The target was serine acetyltransferase from Flavobacteriaceae.

Target sequence: MLISQIIKAAKQNSNFKGKIVVCNYVFMRYFRIRMNNIFTKILFSPVIILYKFITDFLLKCEIPASTVIGEGLVIHHATGLVLNNKVVVGKNVTLKHNTTIGNKESLEGEDLGSPVIGNNVLIGPHSIIIGPIIIGDNAIIGAGSVVVKDVLPYTVVAGNPAKVIHILNKK

Starting binder sequence: MSKIERILEFFKKGNPEDGEFFQSFLDDGVEISDELQELIDKADNEEDIDDNYYEMMFYIRLEKLKKKQ

This is the structural model for those sequences.
């Protein structure tokens, strides 16, 4: 139910900017996936426009309306967060400011693909995650990391280029 | 119409890019994971598809990427 999803998003996001972004994403998403004909596309377009105004223009946080993001998203500080529209993000992911998650392009400008971020992933601030890679469930991306290769589940990576620095032993 | 065909048609109506992606997933013969199959099996009507839309797209993109590797 839309209202319960917005309340849940608000409770999960202690950071004020995070609350605004995630609650507006959840609200916008509800209408976006229901734009199934010309009438609803026209009727619901103002919702998409408002979402872009609040996130992109006001908060300087670029999360395209079409980006697939699972439940439980947590955003801290929001500013400088840039996601490509073809990035896919799982459930219960935490995103922190000044982080770019985007596609890789060939030298000729061809789109080589965008990341899939697994469930329960924590992504530290100032991170760069690029290309057709999989970030495994329960991985942790250290602050300031440049991730251009797959990250195994339950693995902590850091650095530029990112390398494994720890393996988590939990469930 | 099969359940998968109904889901595909629903995706194409709402977001043609997602529908085209799912079509290519099927054409390429990508194996449907247990997780995605469960979501497909639960989808009895358009409301079920809407409720699970993003989770289905997550697995579709994940499994397509795994096959490419």
């Amino acid at each position: 139910m839309l209202i319960s999803q917005i309340i849940k998003a608000a409770k999960q996001n202690s950071n004020f900017k995070g609350k605004i972004v995630v609650c507006n994403y959840v609200f916008m998403r509800y209408f976006r996936i229901r734009m199934n004909n010309i009438f609803t596309k026209i009727l619901f377009s103002p919702v998409i426009i408002l979402y872009k105004f609040i996130t992109d223009f006001l908060l300087k946080c670029e999360i395209p309306a079409s980006t697939v993001i699972g439940e439980g998203l947590v955003i801290h500080h929001a500013t400088g967060l840039v996601l490509n529209n073809k990035v896919v993000v799982g459930k219960n992911v935490t995103l922190k400011h000044n982080t770019t998650i985007g596609n890789k392009e060939s030298l000729e400008g061809e789109d080589l693909g965008s990341p899939v971020i697994g469930n329960n992933v924590l992504i530290g601030p100032h991170s760069i995650i690029i290309g057709p890679i999989i970030i495994g469930d329960n991985a942790i991306i250290g602050a300031g990391s440049v991730v251009v290769k797959d990250v195994l589940p339950y693995t902590v990576v850091a650095g530029n280029p990112a390398k494994v620095i720890h393996i988590l032993n939990k469930k | 119409m099969s359940k998968i065909e109904r889901i595909l048609e629903f995706f194409k109506k709402g977001n043609p890019e997602d529908g085209e992606f799912f079509q290519s997933f099927l054409d390429d013969g990508v194996e449907i994971s247990d997780e995605l199959q469960e979501l497909i099996d639960k989808a009895d009507n358009e409301e079920d598809i809407d409720d699970n839309y993003y989770e289905m797209m997550f697995y579709i993109r994940l499994e397509k990427l795994k096959k490419k590797q």

All structures and binding outcomes were computed predictions, not measurements.

## Mutant 1: F58V

The predicted effect of F58V was to reduce target engagement relative to the starting design. F58, on binder helix 4, had rested against target V88, V89, G90 and V116. Valine kept the hydrophobic character but probably lacked the reach to cover this patch, and the mutant could not be placed reliably on the target. The starting design remained the running best.

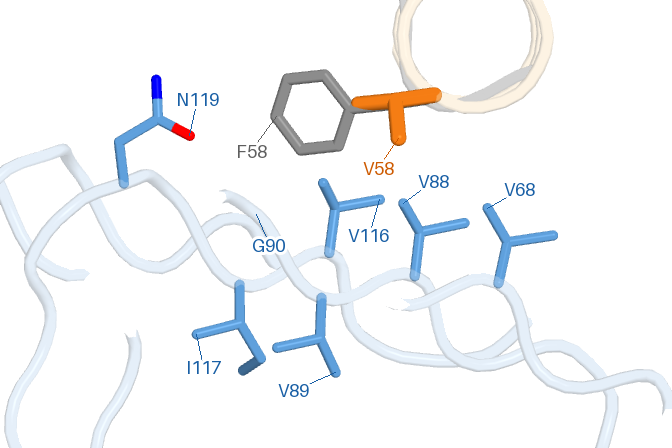
F58V beside target V88, V89, G90 and V116, with the old side chain in gray, the new one in orange and target residues in blue. Dashes in these pictures mark polar contacts in a single prediction; the discussion ignores those that don't recur across predictions.

## Mutant 2: L65V

Incorporating L65V lowered the predicted affinity. Two turns along from F58, the binder's leucine had nestled among target V116, P132, I133 and I134. No dependable binding mode emerged with valine, which is shorter and less suited to a helix; either property could have loosened the fit against this nonpolar surface. L65 was kept.

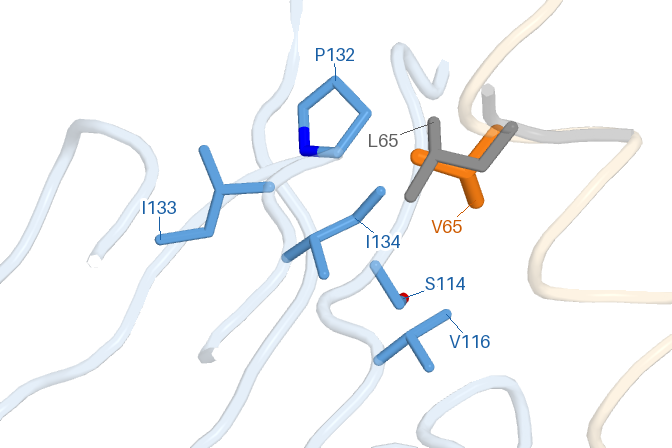
L65V with target S114, V116, P132, I133 and I134.

## Mutant 3: Y54N/M57R

The Y54N/M57R mutant was predicted to bind far worse than the running best and was dropped. On helix 4, Y54 had lain against target Y25, R29, I33 and V68, and binder M57 had also touched that valine. The mutant's placement was uncertain. Losing the ring or putting a charge beside target V68 could have hurt, but this pair did not separate the two.

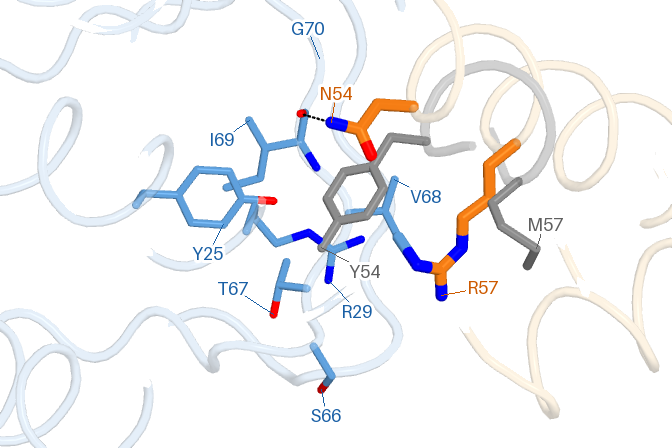
Y54N/M57R near target Y25, R29, V68 and I69.

## Mutant 4: F58N

With F58N in place, the binder fell far below the running best in predicted binding. The ring's contacts with target V88, V89, G90 and V116 gave way to an unsettled complex. Asparagine is polar as well as small, and its larger penalty compared with valine suggested that both size and hydrophobicity mattered here. F58 stayed.

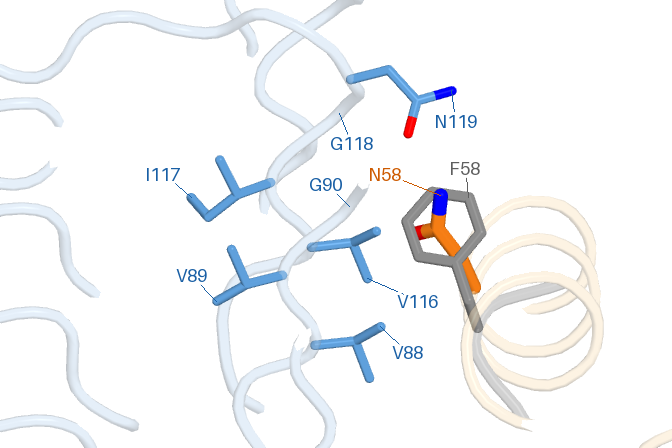
F58N alongside target V88, V89, G90 and V116.

## Mutant 5: E55Q/F58D

The computed effect of E55Q/F58D was a large drop in target engagement, and neither mutation was kept. E55, on helix 4, had formed a salt bridge with target K91. Glutamine removed that charge, while aspartate introduced one where binder F58 had covered the target's valine-rich patch. Both were plausible liabilities, although the complex was too uncertain to show new contacts.

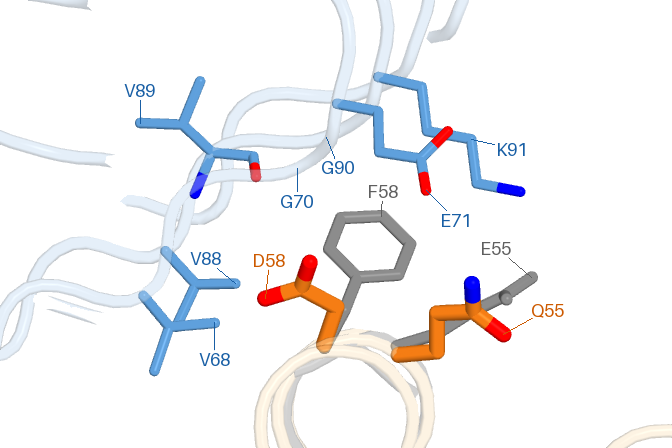
E55Q/F58D laid onto the earlier design's pose, with target V88, V89, G90 and K91.

## Mutant 6: R61K

Introducing R61K reduced the expected affinity. R61, on helix 4, had leaned against target V88, whereas the lysine mutant found no well-defined position on the target. Since the positive charge was preserved, arginine's longer reach or flat guanidinium group was probably what counted. Arginine was retained.

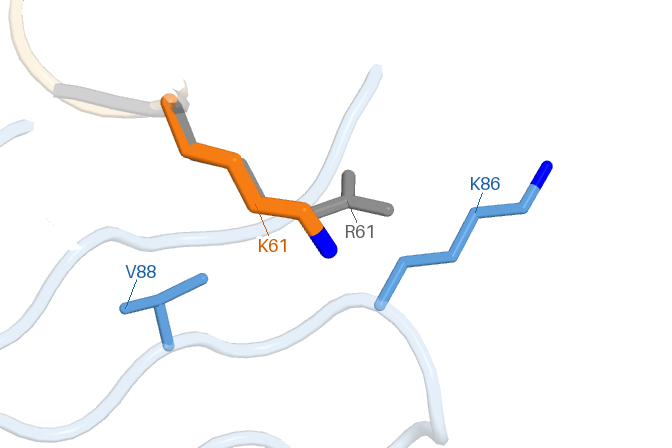
R61K next to target K86 and V88.

## Mutant 7: F10L

As for F10L, it was predicted to bind about as well as the running best. F10, on helix 1, had only grazed target N36, and leucine made no consistent contact with the target. There seemed to be little at stake in so marginal an interaction, and the mutation was not carried forward.

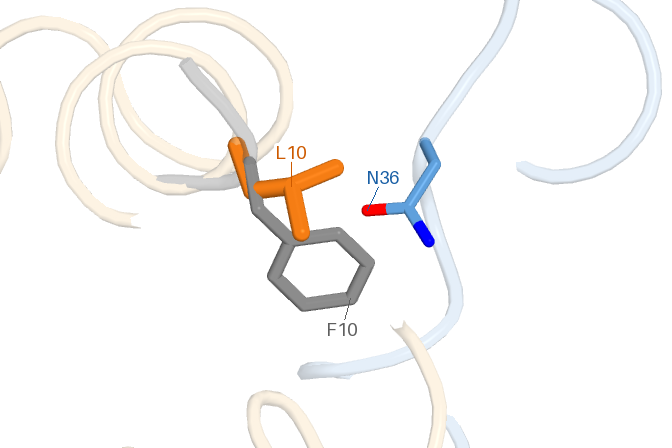
F10L and target N36.

## Mutant 8: E55V

With E55V in place, the modelled binder underperformed the running best by a wide margin. Valine could not replace the salt bridge to target K91, and no trustworthy arrangement of the complex emerged. This single mutation pointed to a need for the negative charge, though valine's weaker helix preference may have added to the cost. E55 was kept.

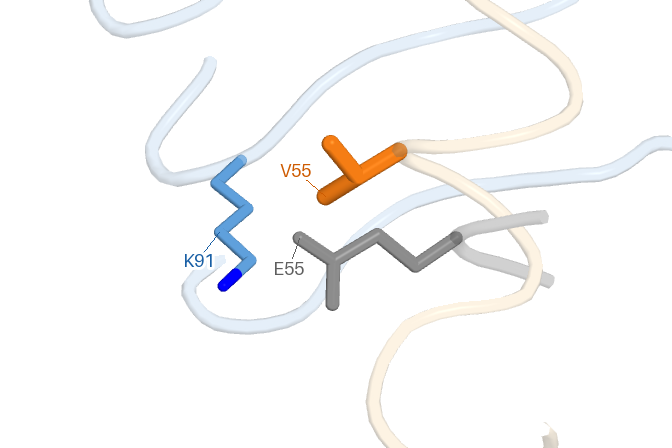
E55V and target K91.

## Mutant 9: Y54E

The effect of Y54E on predicted engagement was a reduction, so it was set aside. Tyrosine had offered a broad surface to target Y25, R29, I33 and V68. Glutamate might in principle have paired with the target arginine, but the mutant was not placed well enough to show this. A charge may have been poorly tolerated among the nonpolar neighbours.

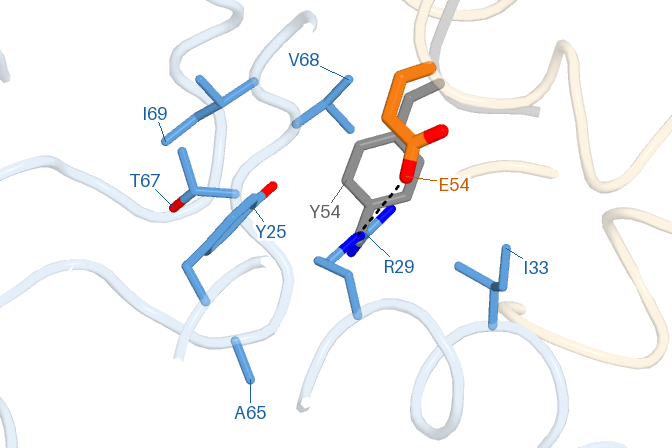
Y54E among target Y25, R29, I33 and V68.

## Mutant 10: E17T/K66F

Incorporating E17T/K66F cut the predicted affinity sharply, and the pair was discarded. E17, on helix 2, had only brushed target N85, and K66, on helix 4, had been just within reach of target I134. The mutant had no clear binding mode, and those faint contacts did not explain so large a loss.

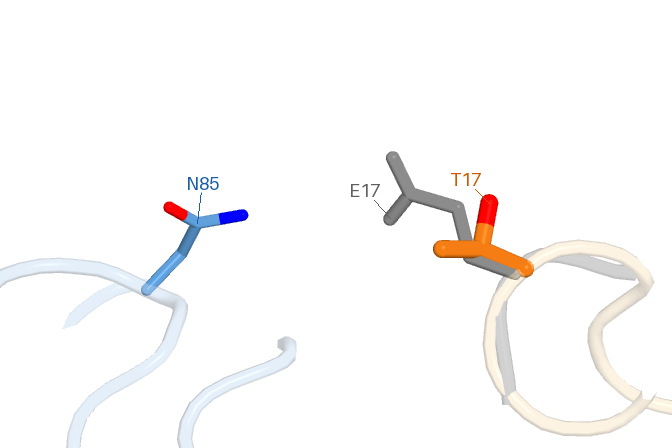
E17T near target N85, with the mutant laid onto the earlier design's pose.

## Mutant 11: K66F

On its own, K66F was also predicted to bind far worse than the running best. It was therefore enough to produce a large loss without E17T, whose own effect remained unknown. Lysine had scarcely met target I134, and the phenylalanine mutant could not be positioned with any certainty, so the contacts offered no explanation. A nearby hydrophobic target residue was evidently no guarantee that a ring would help. K66 stayed.

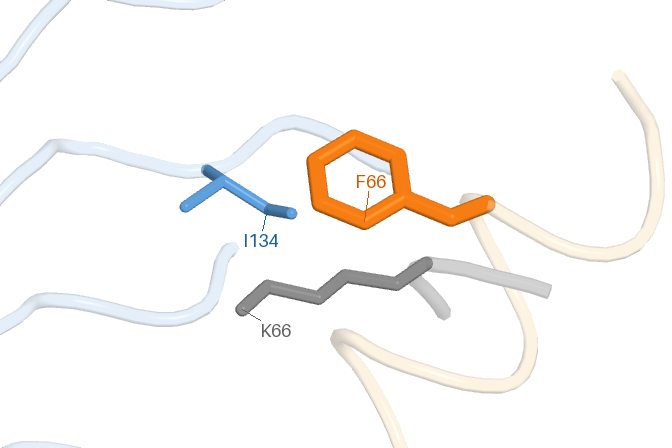
K66F beside target I134.

## Mutant 12: K13Y/Y54N

With K13Y/Y54N in place, the binder outperformed the running best in the predictions and replaced it. On helix 1, K13 had skimmed target M35, N36 and K41, while Y13 settled against target N36 and N37. Binder N54 gave up the ring's packing with target Y25 and I33, stayed against R29 and V68, and hydrogen-bonded to R29 and the I69 backbone. Binder D50 also gained a salt bridge with target R34.

A neutral amide can both donate and accept hydrogen bonds, which may have suited this site better than glutamate did. Neither mutation could be credited alone, but the result cast suspicion on M57R in mutant 3.

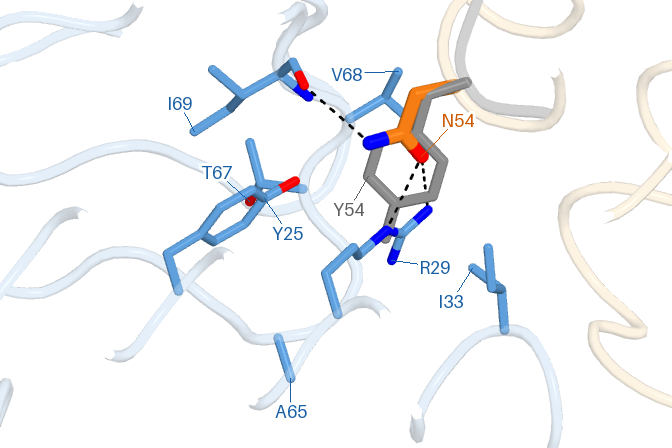
Y54N with target Y25, R29, I33, V68 and I69.

## Mutant 13: G14V

The predicted effect of G14V was improved target engagement, and it joined K13Y/Y54N in the running best. This helix 1 glycine had made only glancing contact with target R32, M35, N36 and K41. Valine fitted against target I33 and N36, and its backbone hydrogen-bonded to R32, suggesting that a small hydrophobic side chain filled unused space. Elsewhere, binder E17 gained a hydrogen bond to target N85, and binder R61 lost one to the target K86 backbone.

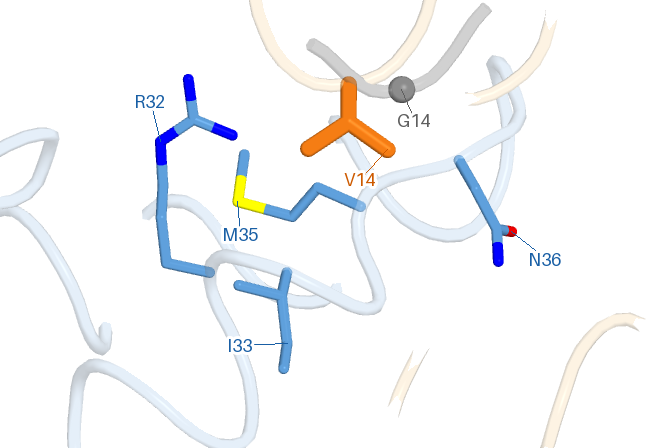
G14V among target R32, I33, M35 and N36.

## Mutant 14: F58Y/L65Y

Adding F58Y/L65Y greatly reduced the computed affinity, and the pair was rejected. Binder Y58 kept target V88, G90 and V116 but exchanged V89 for G118. Binder Y65 kept target P132 and I134 and reached D150 with a hydrogen bond, but lost V116 and I133. Binder R61 traded packing against target K86 for a bond to its backbone, and binder Y13 lost its backbone bond to target K41. The larger, more polar side chains probably fitted the nonpolar surface less well, though the blame could not be divided.

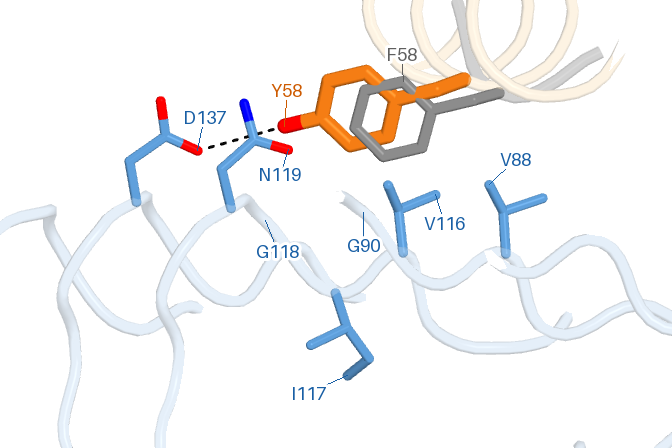
F58Y near target V88, G90, V116 and G118.

## Mutant 15: N15D/L65Q

The N15D/L65Q mutant was expected to bind worse than the running best and was not kept. In a binder loop, N15 had lightly touched target R32 and S66, whereas D15 formed a salt bridge with that arginine. Binder Q65 stayed against target V116, P132 and I134 and bonded to the P132 backbone, but lost I133.

Binder F58 shifted from target V116 to G118, while binder N54 gained a hydrogen bond to target Y25 and binder E55 packed against target K91. Poorer hydrophobic packing may have outweighed the polar gains, but neither mutation was tested alone.

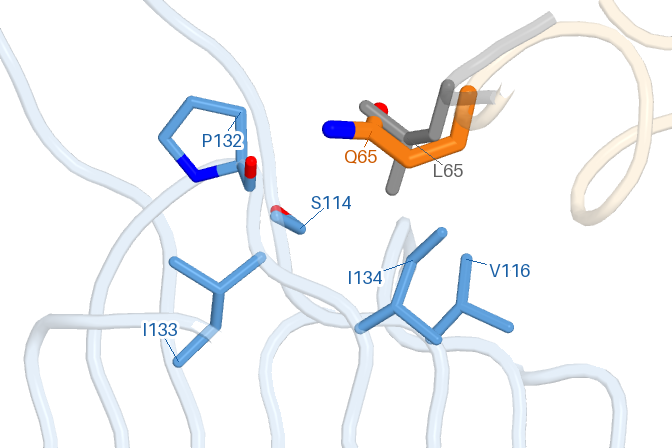
L65Q with target V116, P132, I133 and I134.

## Mutant 16: Y13Q/R61M

With Y13Q/R61M in place, predicted binding fell far short of the running best, which stood. Binder Y13 had contacted target N36, N37 and K41, with backbone-mediated hydrogen bonds to I38 and K41; glutamine made only a backbone bond to target N36. Binder M61 retained the arginine's contact with target V88 but not K86.

Binder F10 and V14 both came away from target N36, and the valine lost its bond to target R32. New contacts from binder N54 to target Y25 and binder E55 to target K91 did not compensate. Helix 1 appeared to have loosened, though either mutation could have driven the loss.

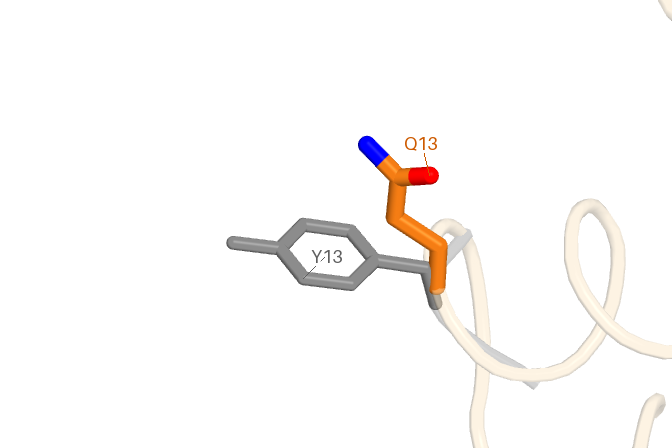
Y13Q with the old binder laid onto the new pose and no target residue near enough to draw.

## Mutant 17: Y13K

The modelled effect of Y13K was better target engagement, making this return to lysine the running best. K13 kept the packing against target N36 and the backbone bond to target K41 but shed the tyrosine's other contacts, and binder R61 no longer leaned on target K86. These losses did not explain the gain. Tyrosine was dispensable, at least with binder V14 present, hinting that Y54N had been the useful part of mutant 12.

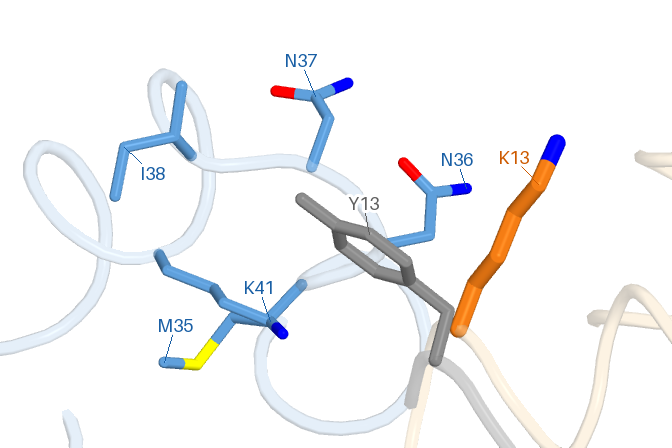
Y13K beside target M35, N36, N37, I38 and K41.

## Mutant 18: D50A/E55D

Incorporating D50A/E55D raised the predicted affinity, and both mutations entered the running best. On helix 4, A50 still lay against target R34 but lost the aspartate's salt bridge, while binder D55 preserved the bridge to target K91. Binder D51 also paired with target R34, so the acid at position 50 may have been redundant, and alanine favors a helix. The contacts did not reveal which mutation helped.

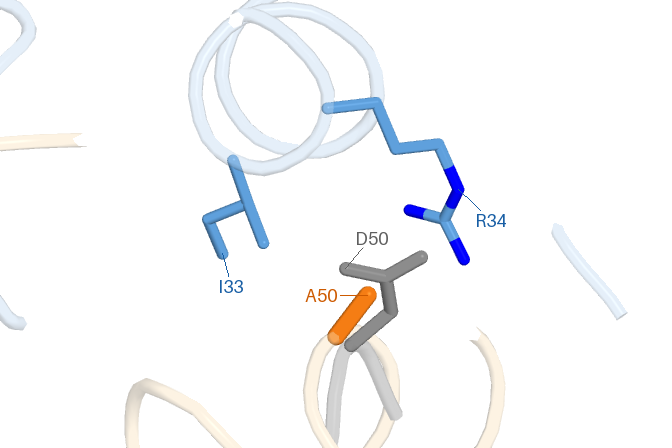
D50A next to target I33 and R34.

## Mutant 19: V14F/D51N

For V14F/D51N, the prediction was far worse binding than the running best, and it was not adopted. Binder F14 pressed against target R32 and I33 but lost valine's backbone bond to R32 and its contact with N36. On helix 4, N51 reduced a salt bridge with target R34 to a hydrogen bond. Binder F10 gained contact with target I33, while binder K13 let go of target N36 and K41. The bulky ring may have displaced helix 1, and the lost charge may also have mattered.

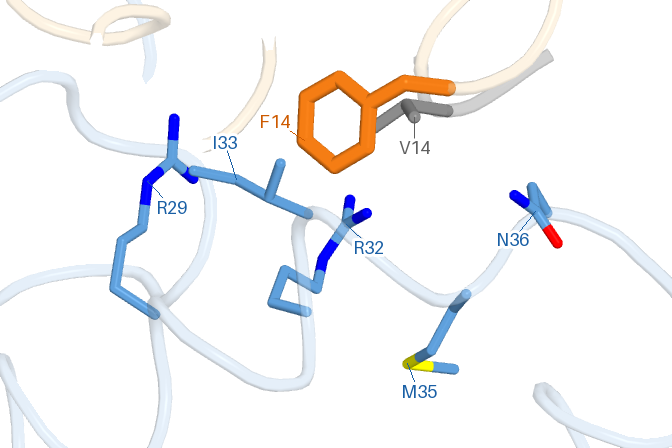
V14F among target R29, R32, I33, M35 and N36.

## The overall best and the target's preferences

The best design was mutant 18, which carried G14V/D50A/Y54N/E55D relative to the start. It was predicted to bind far better than the starting design, with a confidently modelled interface.

Final binder sequence: MSKIERILEFFKKVNPEDGEFFQSFLDDGVEISDELQELIDKADNEEDIADNYNDMMFYIRLEKLKKKQ

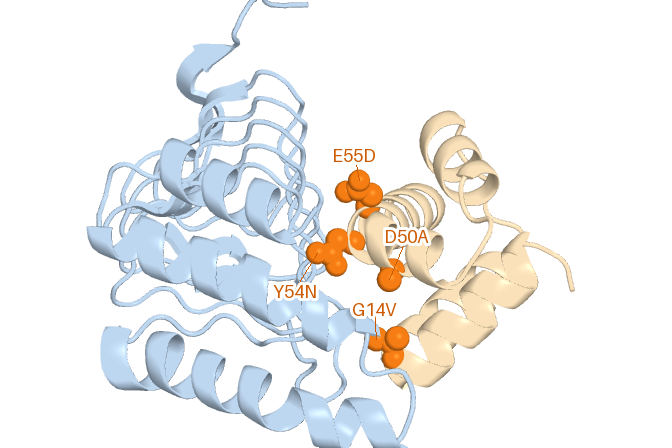
The whole final complex, with the target in pale blue, the binder in pale orange and the side chains that differ from the start as orange spheres.

The predictions favored a hydrophobic face on binder helix 4, with F58, L62 and L65 covering target V88 to G90, V116 and P132 to I134. Phenylalanine at 58 and leucine at 65 were preferred: every mutant with a smaller, more polar or larger side chain there fared worse. Alongside them, binder M57 covered target V68, and arginine was the favored residue at binder position 61, against target V88.

Around that face, the predictions favored specific polar partners. Binder N54 hydrogen-bonded to target Y25, R29 and the I69 backbone, and an acid at binder position 55 paired with target K91. Binder E47 and D51 formed salt bridges with target R34, leaving alanine sufficient at binder position 50. On helix 1, lysine at 13 and a compact valine at 14 were favored against the target surface around I33 and N36.

The mutations to avoid, by these predictions, were those that thinned the hydrophobic face, removed the acid at binder position 55, or put glutamate at 54 or phenylalanine at 66. M57R, V14F and D51N were also suspect, though each was seen only in a pair. Added hydrogen bonds or salt bridges did not rescue predicted binding in mutants that had disturbed the hydrophobic face.